# Design review: a minibinder against a Methylococcaceae VapC toxin

The target was a type II toxin-antitoxin system VapC family toxin from Methylococcaceae.

Target sequence: MKMTVVLDASALLALLHNETGADKVEEALFNKAIISTINWTEVIQKAIANNINIENLDNELAEIGLSYIAFDKQQAHIAGSLWQQTKVLGLSLGDRACLALAIHLDSPVLTADKVWQQLDIGVSIQLIR

Starting binder sequence: SREEEAEEEIAREEARDIEEEEQMDAEELERELGIAIPRFLRHLARAAQGDPVEALWARKYFRKMLRLLQGILKRGREELEAAQQ

In silico complex, binder last:
């Protein structure tokens, strides 16, 4: 069974805008990828800020291979426990939610944010670019 | 081989698709996406039965679905920006 990859918001946005690294996200989606509903919220916020119509977006991404995982109490505990080591790198609550999902599922993460490479949290962190 | 013939046919079809898609508006691209999704799923199901040619077609339609989605989003943003000016 192939490992499901967790996407953060930066990786998904790179795909949607066909930015550098989009091909790595495409490959992850072909093999089924997941995103935390917190990071999905960030994508929606970005789309609304740019006046983009998002009516069909979630269904279309689901058909392409994206699954949305609800942020639950267990993940909240994990995300909170990451605060001290992630705060020094400037990571947000949304970033911790992504990492918490990856830890929760023992899954690799795909991100555009190079500073995540400094983390030693027990899951593989892969860059799109 | 069957795979090489399929790859050549896919490449020709994909080139025509891309050219045609460039002429489509967001509504036309959405309609094409609705057609591409069931085709992808059918090829994927057949590929799961072991036919490597079907896997090549599944991958082709996967690329098409993604390209169509990217196109829909791009055209929608351009239309909204134009309307706001």
């Amino acid at each position: 069974m192939k490992m499901t990859v967790v996407l953060d918001a930066s990786a998904l946005l790179a795909l949607l805008h066909n930015e550098t690294g989009a091909d790595k996200v495409e490959e992850a989606l072909f093999n089924k990828a997941i995103i935390s509903t917190i990071n999905w919220t960030e994508v929606i916020q970005k789309a609304i800020a740019n006046n983009i119509n998002i009516e069909n977006l979630d269904n279309e991404l689901a058909e392409i291979g994206l699954s949305y995982i609800a942020f639950d109490k267990q993940q909240a505990h994990i995300a909170g426990s990451l605060w001290q080591q992630t705060k020094v790198l400037g990571l947000s609550l949304g970033d911790r939610a992504c990492l918490a999902l990856a830890i929760h599922l023992d899954s690799p993460v795909l991100t555009a944010d190079k500073v995540w490479q400094q983390l030693d949290i027990g899951v593989s962190i892969q860059l799109i670019r | 081989s069957r795979e090489e013939e399929a790859e050549e046919e896919i490449a020709r079809e994909e080139a025509r698709d891309i050219e045609e898609e460039e002429q489509m508006d967001a509504e036309e691209l959405e309609r094409e996406l609705g057609i591409a999704i069931p085709r992808f799923l059918r090829h994927l199901a057949r590929a799961a039965q072991g036919d490597p040619v079907e896997a090549l077609w599944a991958r082709k339609y996967f690329r098409k679905m993604l390209r169509l989605l990217q196109g829909i989003l791009k055209r929608g943003r351009e239309e909204l920006e134009a309307a706001q000016q």

All structures and changes in binding described here were predicted by computation, and none was measured.

## p.Phe62Tyr and p.Leu69Phe

Together, p.Phe62Tyr and p.Leu69Phe ranked far lower than the starting binder, which remained the template for further mutations. On binder helix 3, Phe62 had rested against target Glu26, Leu29, Phe30 and Ile64, and Leu69 against target Leu57 and Leu61. The larger side chains may have crowded this mostly hydrophobic surface, but the complex could not be modelled reliably, and neither mutation could be singled out.

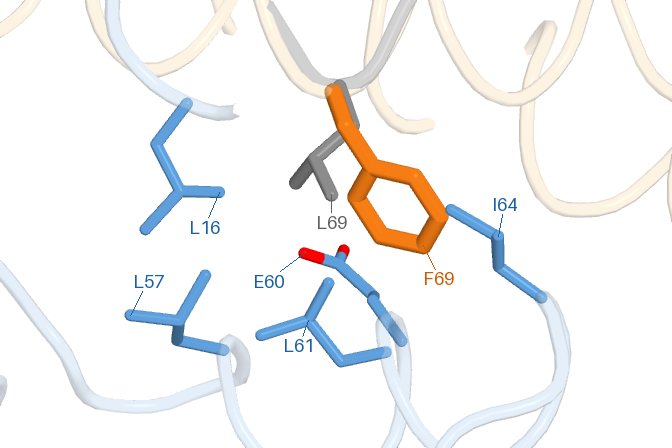
Binder p.Leu69Phe overlaid on the template's pose, with the old side chain gray, the new one orange, and target Leu16, Leu57, Glu60, Leu61 and Ile64 blue. Throughout, dashed lines are the polar contacts of just the one model drawn; the text counts only contacts that most of the models share.

## p.Leu73Phe

The mutation p.Leu73Phe was predicted to boost binding greatly. Further along helix 3, the leucine had touched target Leu16 and Ile52. Phenylalanine kept both and also reached Ala47 and Leu57, suggesting that its ring filled spare room in a hydrophobic pocket. Binder Arg59 also gained a salt bridge to target Glu26, and binder Glu79 a hydrogen bond to target Asn51. This design became the template.

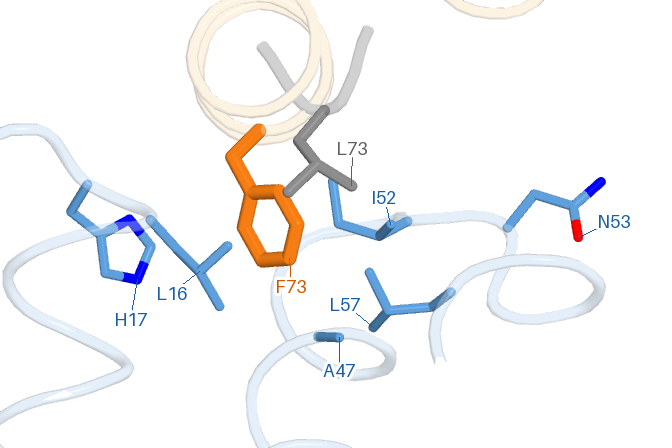
Binder p.Leu73Phe among target Leu16, Ala47, Ile52 and Leu57.

## p.Leu66Val

With p.Leu66Val, the design ranked higher and took over as template. This helix 3 side chain stayed against target Glu26 but exchanged Ile64 for Leu15. Binder Gln70 gained contact with target Leu16, while binder Arg59 lost its bridge to target Glu26. The shorter valine may have let the helix sit more comfortably.

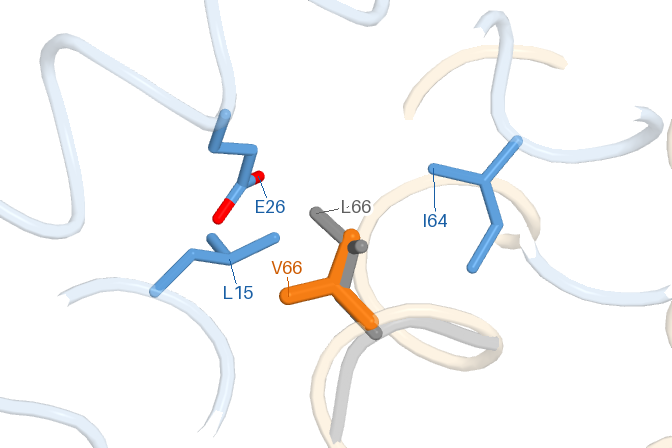
Binder p.Leu66Val beside target Leu15, Glu26 and Ile64.

## p.Gln70Trp

Introducing p.Gln70Trp was predicted to diminish binding sharply, so the template was kept. The glutamine, on helix 3, had hydrogen-bonded to the backbone of target Leu15 and lain against Leu16 and Asn18. Tryptophan bonded to the target's His17 backbone instead, and binder Leu69 left target Leu57 and Leu61 for Ile64. The bulky ring probably disturbed the neighbouring hydrophobic packing.

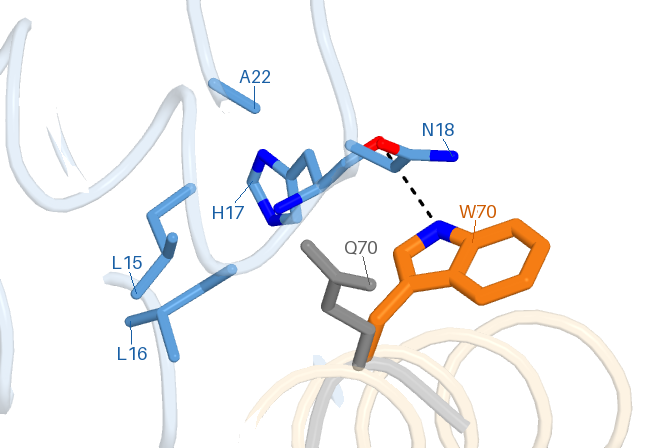
Binder p.Gln70Trp with target Leu15, Leu16, His17 and Asn18.

## p.Leu41Arg and p.Phe62His

The pairing of p.Leu41Arg and p.Phe62His was predicted to be helpful, and both entered the template. On helix 2, Leu41 had only grazed target Glu63, whereas arginine formed a salt bridge with it. Binder His62 preserved the phenylalanine's packing and added a hydrogen bond to the backbone of target Ile64, a residue that binder Val66 now also touched. Either new polar interaction could have contributed.

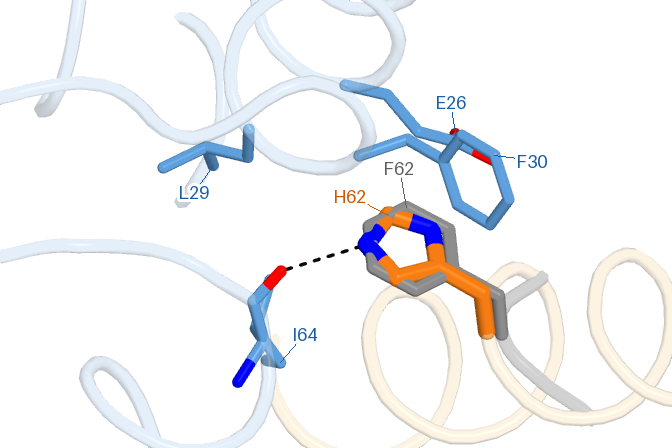
Binder p.Phe62His against target Glu26, Leu29, Phe30 and Ile64.

## p.His62Lys

The p.His62Lys design ranked lower, and histidine stayed. Lysine retained the backbone hydrogen bond to target Ile64 but lost Glu26 and Leu29. Binder Phe40 also parted from target Phe30, and binder Leu69 from target Leu57, although other contacts formed. The hydrogen bond alone seemed insufficient, perhaps because a flexible chain covered this patch less well than a flat ring.

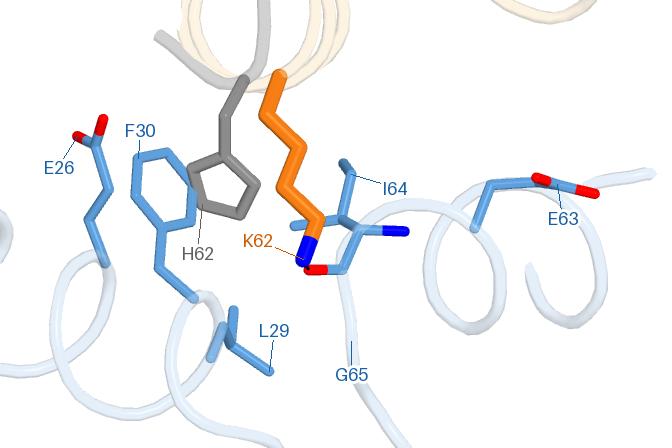
Binder p.His62Lys near target Glu26, Leu29, Phe30 and Ile64.

## p.Arg59Glu and p.Glu79Ala

Combining p.Arg59Glu with p.Glu79Ala left predicted binding about the same, and the template stood. Toward opposite ends of helix 3, position 59 lost its salt bridge to target Glu27 while still touching Phe30, and position 79 lost its hydrogen bond to target Asn51. Both links may have been worth little because water competes for polar groups at an interface's edge.

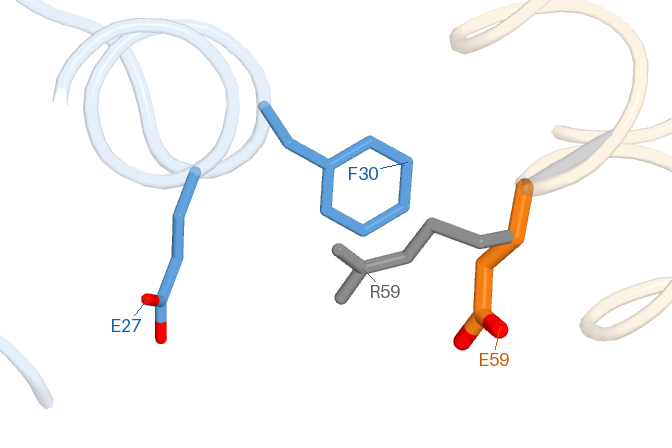
Binder p.Arg59Glu beside target Glu27 and Phe30.

## p.Glu30Gln and p.Glu79Ala

A design carrying p.Glu30Gln and p.Glu79Ala ranked about level with the template and was not adopted. On helix 2, Glu30 had sat near the like charge of target Glu60, and glutamine replaced that pairing with a hydrogen bond. Binder Ala79 again gave up the bond to target Asn51. The effects could have been small or could have cancelled.

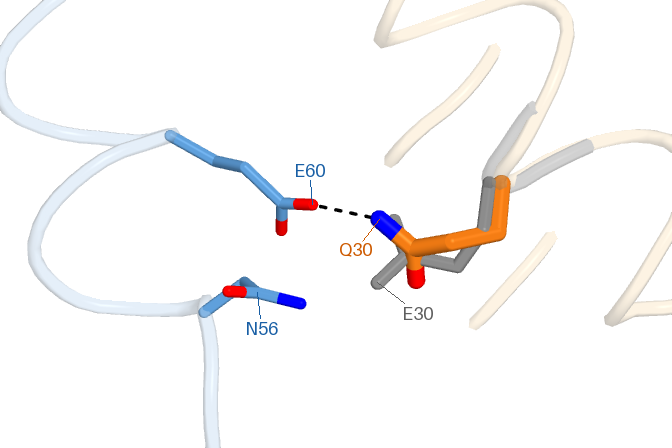
Binder p.Glu30Gln with target Asn56 and Glu60.

## p.Arg41Gln

The mutation p.Arg41Gln was predicted to be harmless but of no benefit, so arginine remained. A hydrogen bond to target Glu63 replaced the salt bridge, suggesting that a neutral polar partner served this acidic residue about as well as a charged one.

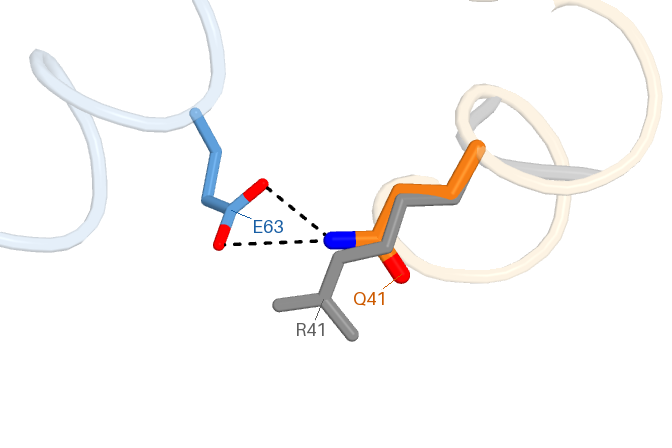
Binder p.Arg41Gln facing target Glu63.

## p.Glu30Asp and p.Phe40Pro

Made together on helix 2, p.Glu30Asp and p.Phe40Pro were predicted to be very harmful and were dropped. Binder Asp30 still held a negative charge near target Glu60, while Pro40 lost the ring's contact with target Phe30. Other binder residues met Phe30, but binder Val66 lost target Ile64, and binder Leu69 lost target Leu16 and Leu57. Proline may have distorted the helix, though it was not tested alone.

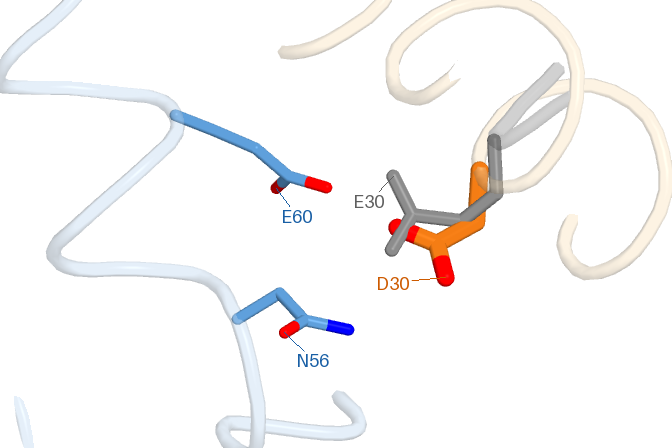
Binder p.Glu30Asp near target Asn56 and Glu60.

## p.Glu30Gln

On its own, p.Glu30Gln made no appreciable difference to predicted binding, and the template was unchanged. The hydrogen bond to target Glu60 formed again, so the like-charge pairing it replaced had apparently cost little.

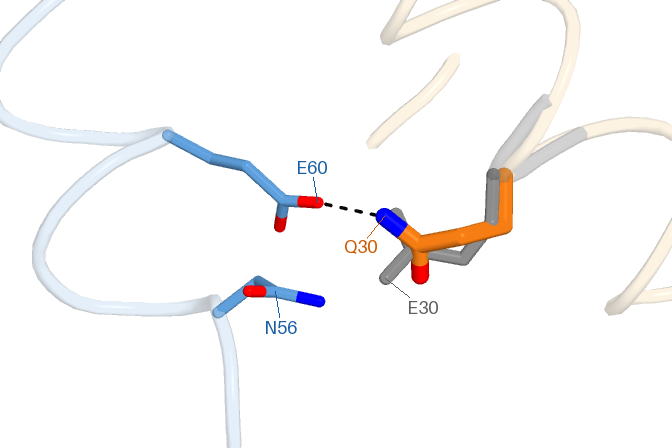
Binder p.Glu30Gln alongside target Asn56 and Glu60.

## p.Ile37Asn and p.Gln70Phe

The design with p.Ile37Asn and p.Gln70Phe ranked lower and was set aside. On helix 2, Asn37 kept the isoleucine's contact with target Glu63 and added a hydrogen bond, but binder Arg41 lost its salt bridge there. Binder Phe70 lay against target His17 and Asn18, unable to bond to the Leu15 backbone. That loss echoed the tryptophan design, although either mutation could have been responsible here.

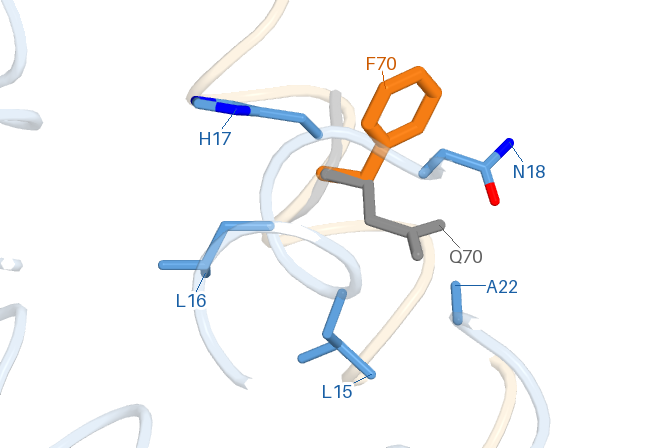
Binder p.Gln70Phe among target Leu15, Leu16, His17 and Asn18.

## p.Gly76Thr

Predicted binding hardly moved with p.Gly76Thr, which was not carried forward. On helix 3, threonine settled against target Asn51 and Ile52, which glycine had scarcely reached. Any gain may have been offset as binder Gln70 lost contact with target Leu16 and binder Glu79 lost its bond to target Asn51.

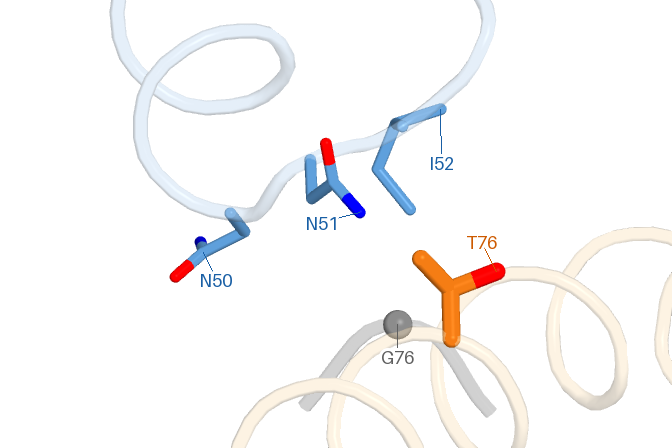
Binder p.Gly76Thr beside target Asn50, Asn51 and Ile52.

## p.Ala55Glu

The p.Ala55Glu design ranked alongside the template without replacing it. The alanine, on helix 3, had made no lasting target contact, and glutamate merely brushed target Phe30. Binder Leu44 also met that ring, but position 55 seemed too peripheral to matter.

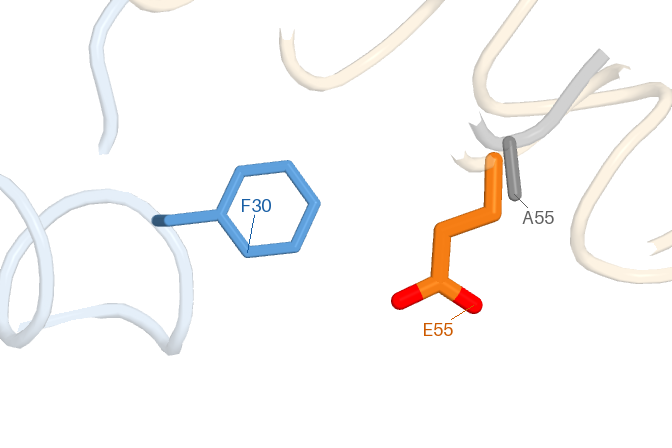
Binder p.Ala55Glu near target Phe30.

## p.Arg59Glu

Taken alone, p.Arg59Glu was predicted to be neither helpful nor harmful, and the template kept arginine. Contact with target Phe30 survived, while the salt bridge to target Glu27 disappeared, as did binder Gln70's contact with target Leu16. Tolerance of a full charge reversal suggested that the bridge contributed little.

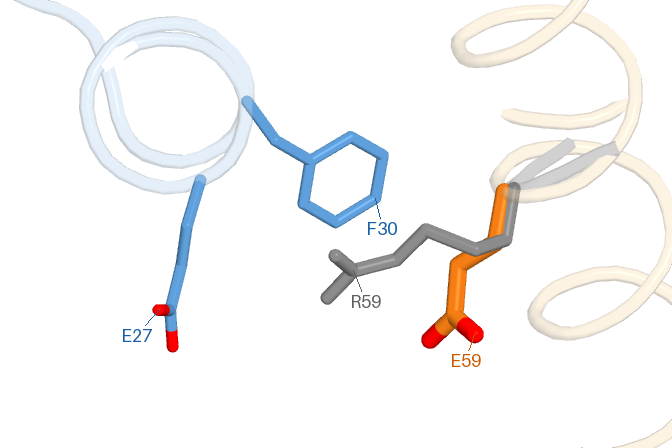
Binder p.Arg59Glu with target Glu27 and Phe30.

## p.His62Asn and p.Val66Leu

Jointly, p.His62Asn and p.Val66Leu were predicted to diminish binding severely, and neither was retained. Binder Asn62 touched only target Phe30, losing Glu26, Leu29 and Ile64 along with the backbone hydrogen bond. Binder Leu66 lost target Ile64, and binder Phe40 lost target Phe30. Leucine had already ranked below valine at position 66, and removing the ring at 62 probably added to that cost.

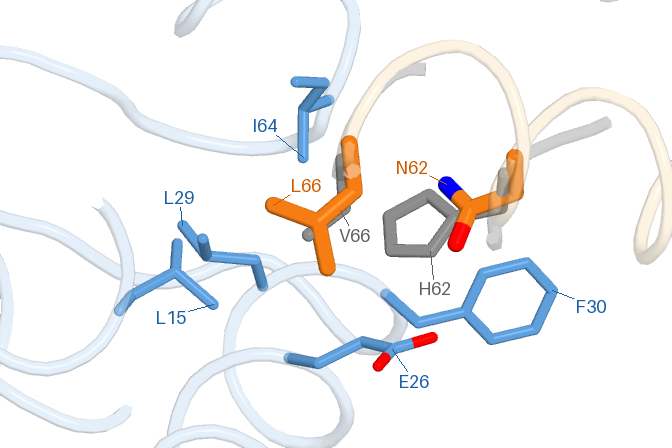
Binder p.His62Asn and p.Val66Leu against target Leu15, Glu26, Leu29, Phe30 and Ile64.

## p.Leu80Ser

With p.Leu80Ser, the ranking was essentially unchanged, and the template stayed. Near the end of helix 3, leucine had only skimmed target Ala49, Asn50 and Asn51. Serine made a hydrogen bond to the target's Ala49 backbone, which may have been too exposed to add much.

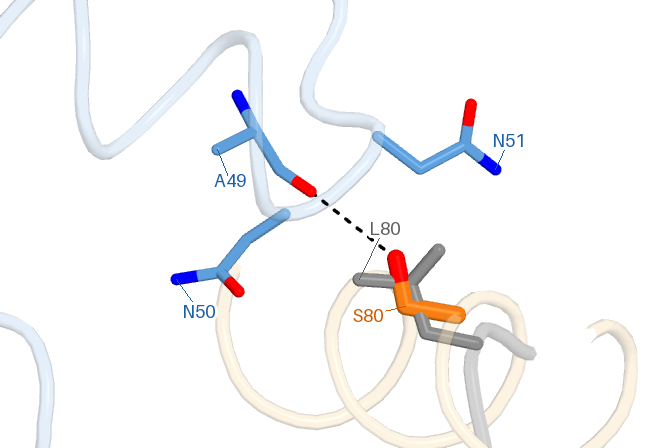
Binder p.Leu80Ser beside target Ala49, Asn50 and Asn51.

## The design with p.Leu41Arg, p.Phe62His, p.Leu66Val and p.Leu73Phe

The best design overall carried these four mutations. It ranked far higher than the starting binder, and its interface was predicted with confidence.

Final binder sequence: SREEEAEEEIAREEARDIEEEEQMDAEELERELGIAIPRFRRHLARAAQGDPVEALWARKYHRKMVRLLQGIFKRGREELEAAQQ

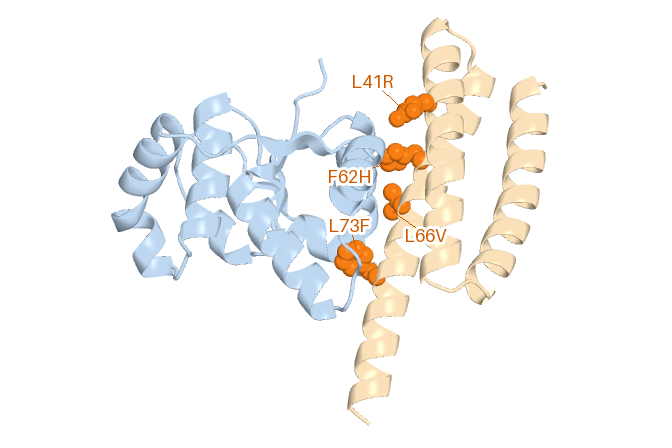
The whole final complex, with the target pale blue, the binder pale orange and the side chains that differ from the start as orange spheres.

## What the predictions favored against this target

The predictions favored a binder whose helix 3 fitted closely along the target's hydrophobic surface. At binder position 73, phenylalanine did much better than leucine among target Leu16, Ala47, Ile52 and Leu57, whereas position 66 preferred the smaller valine. Binder Met65 and Leu69 supplied further hydrophobic packing, and Gln70 reached the backbone of target Leu15. Position 62 appeared to suit a compact ring against target Glu26, Leu29, Phe30 and Ile64, although histidine's advantage over phenylalanine was never isolated.

On helix 2, the favored design kept Phe40 against target Phe30 and offered target Glu63 a polar partner at position 41, where arginine and glutamine ranked alike. The mutations tried at binder positions 30, 55, 59, 76, 79 and 80 barely affected predicted binding.

The predictions argued directly against tryptophan at binder position 70 and lysine at 62. Tyrosine or asparagine at 62, phenylalanine at 69 or 70, proline at 40, aspartate at 30 and asparagine at 37 appeared only in lower-ranked pairs, so the case for avoiding each was less certain.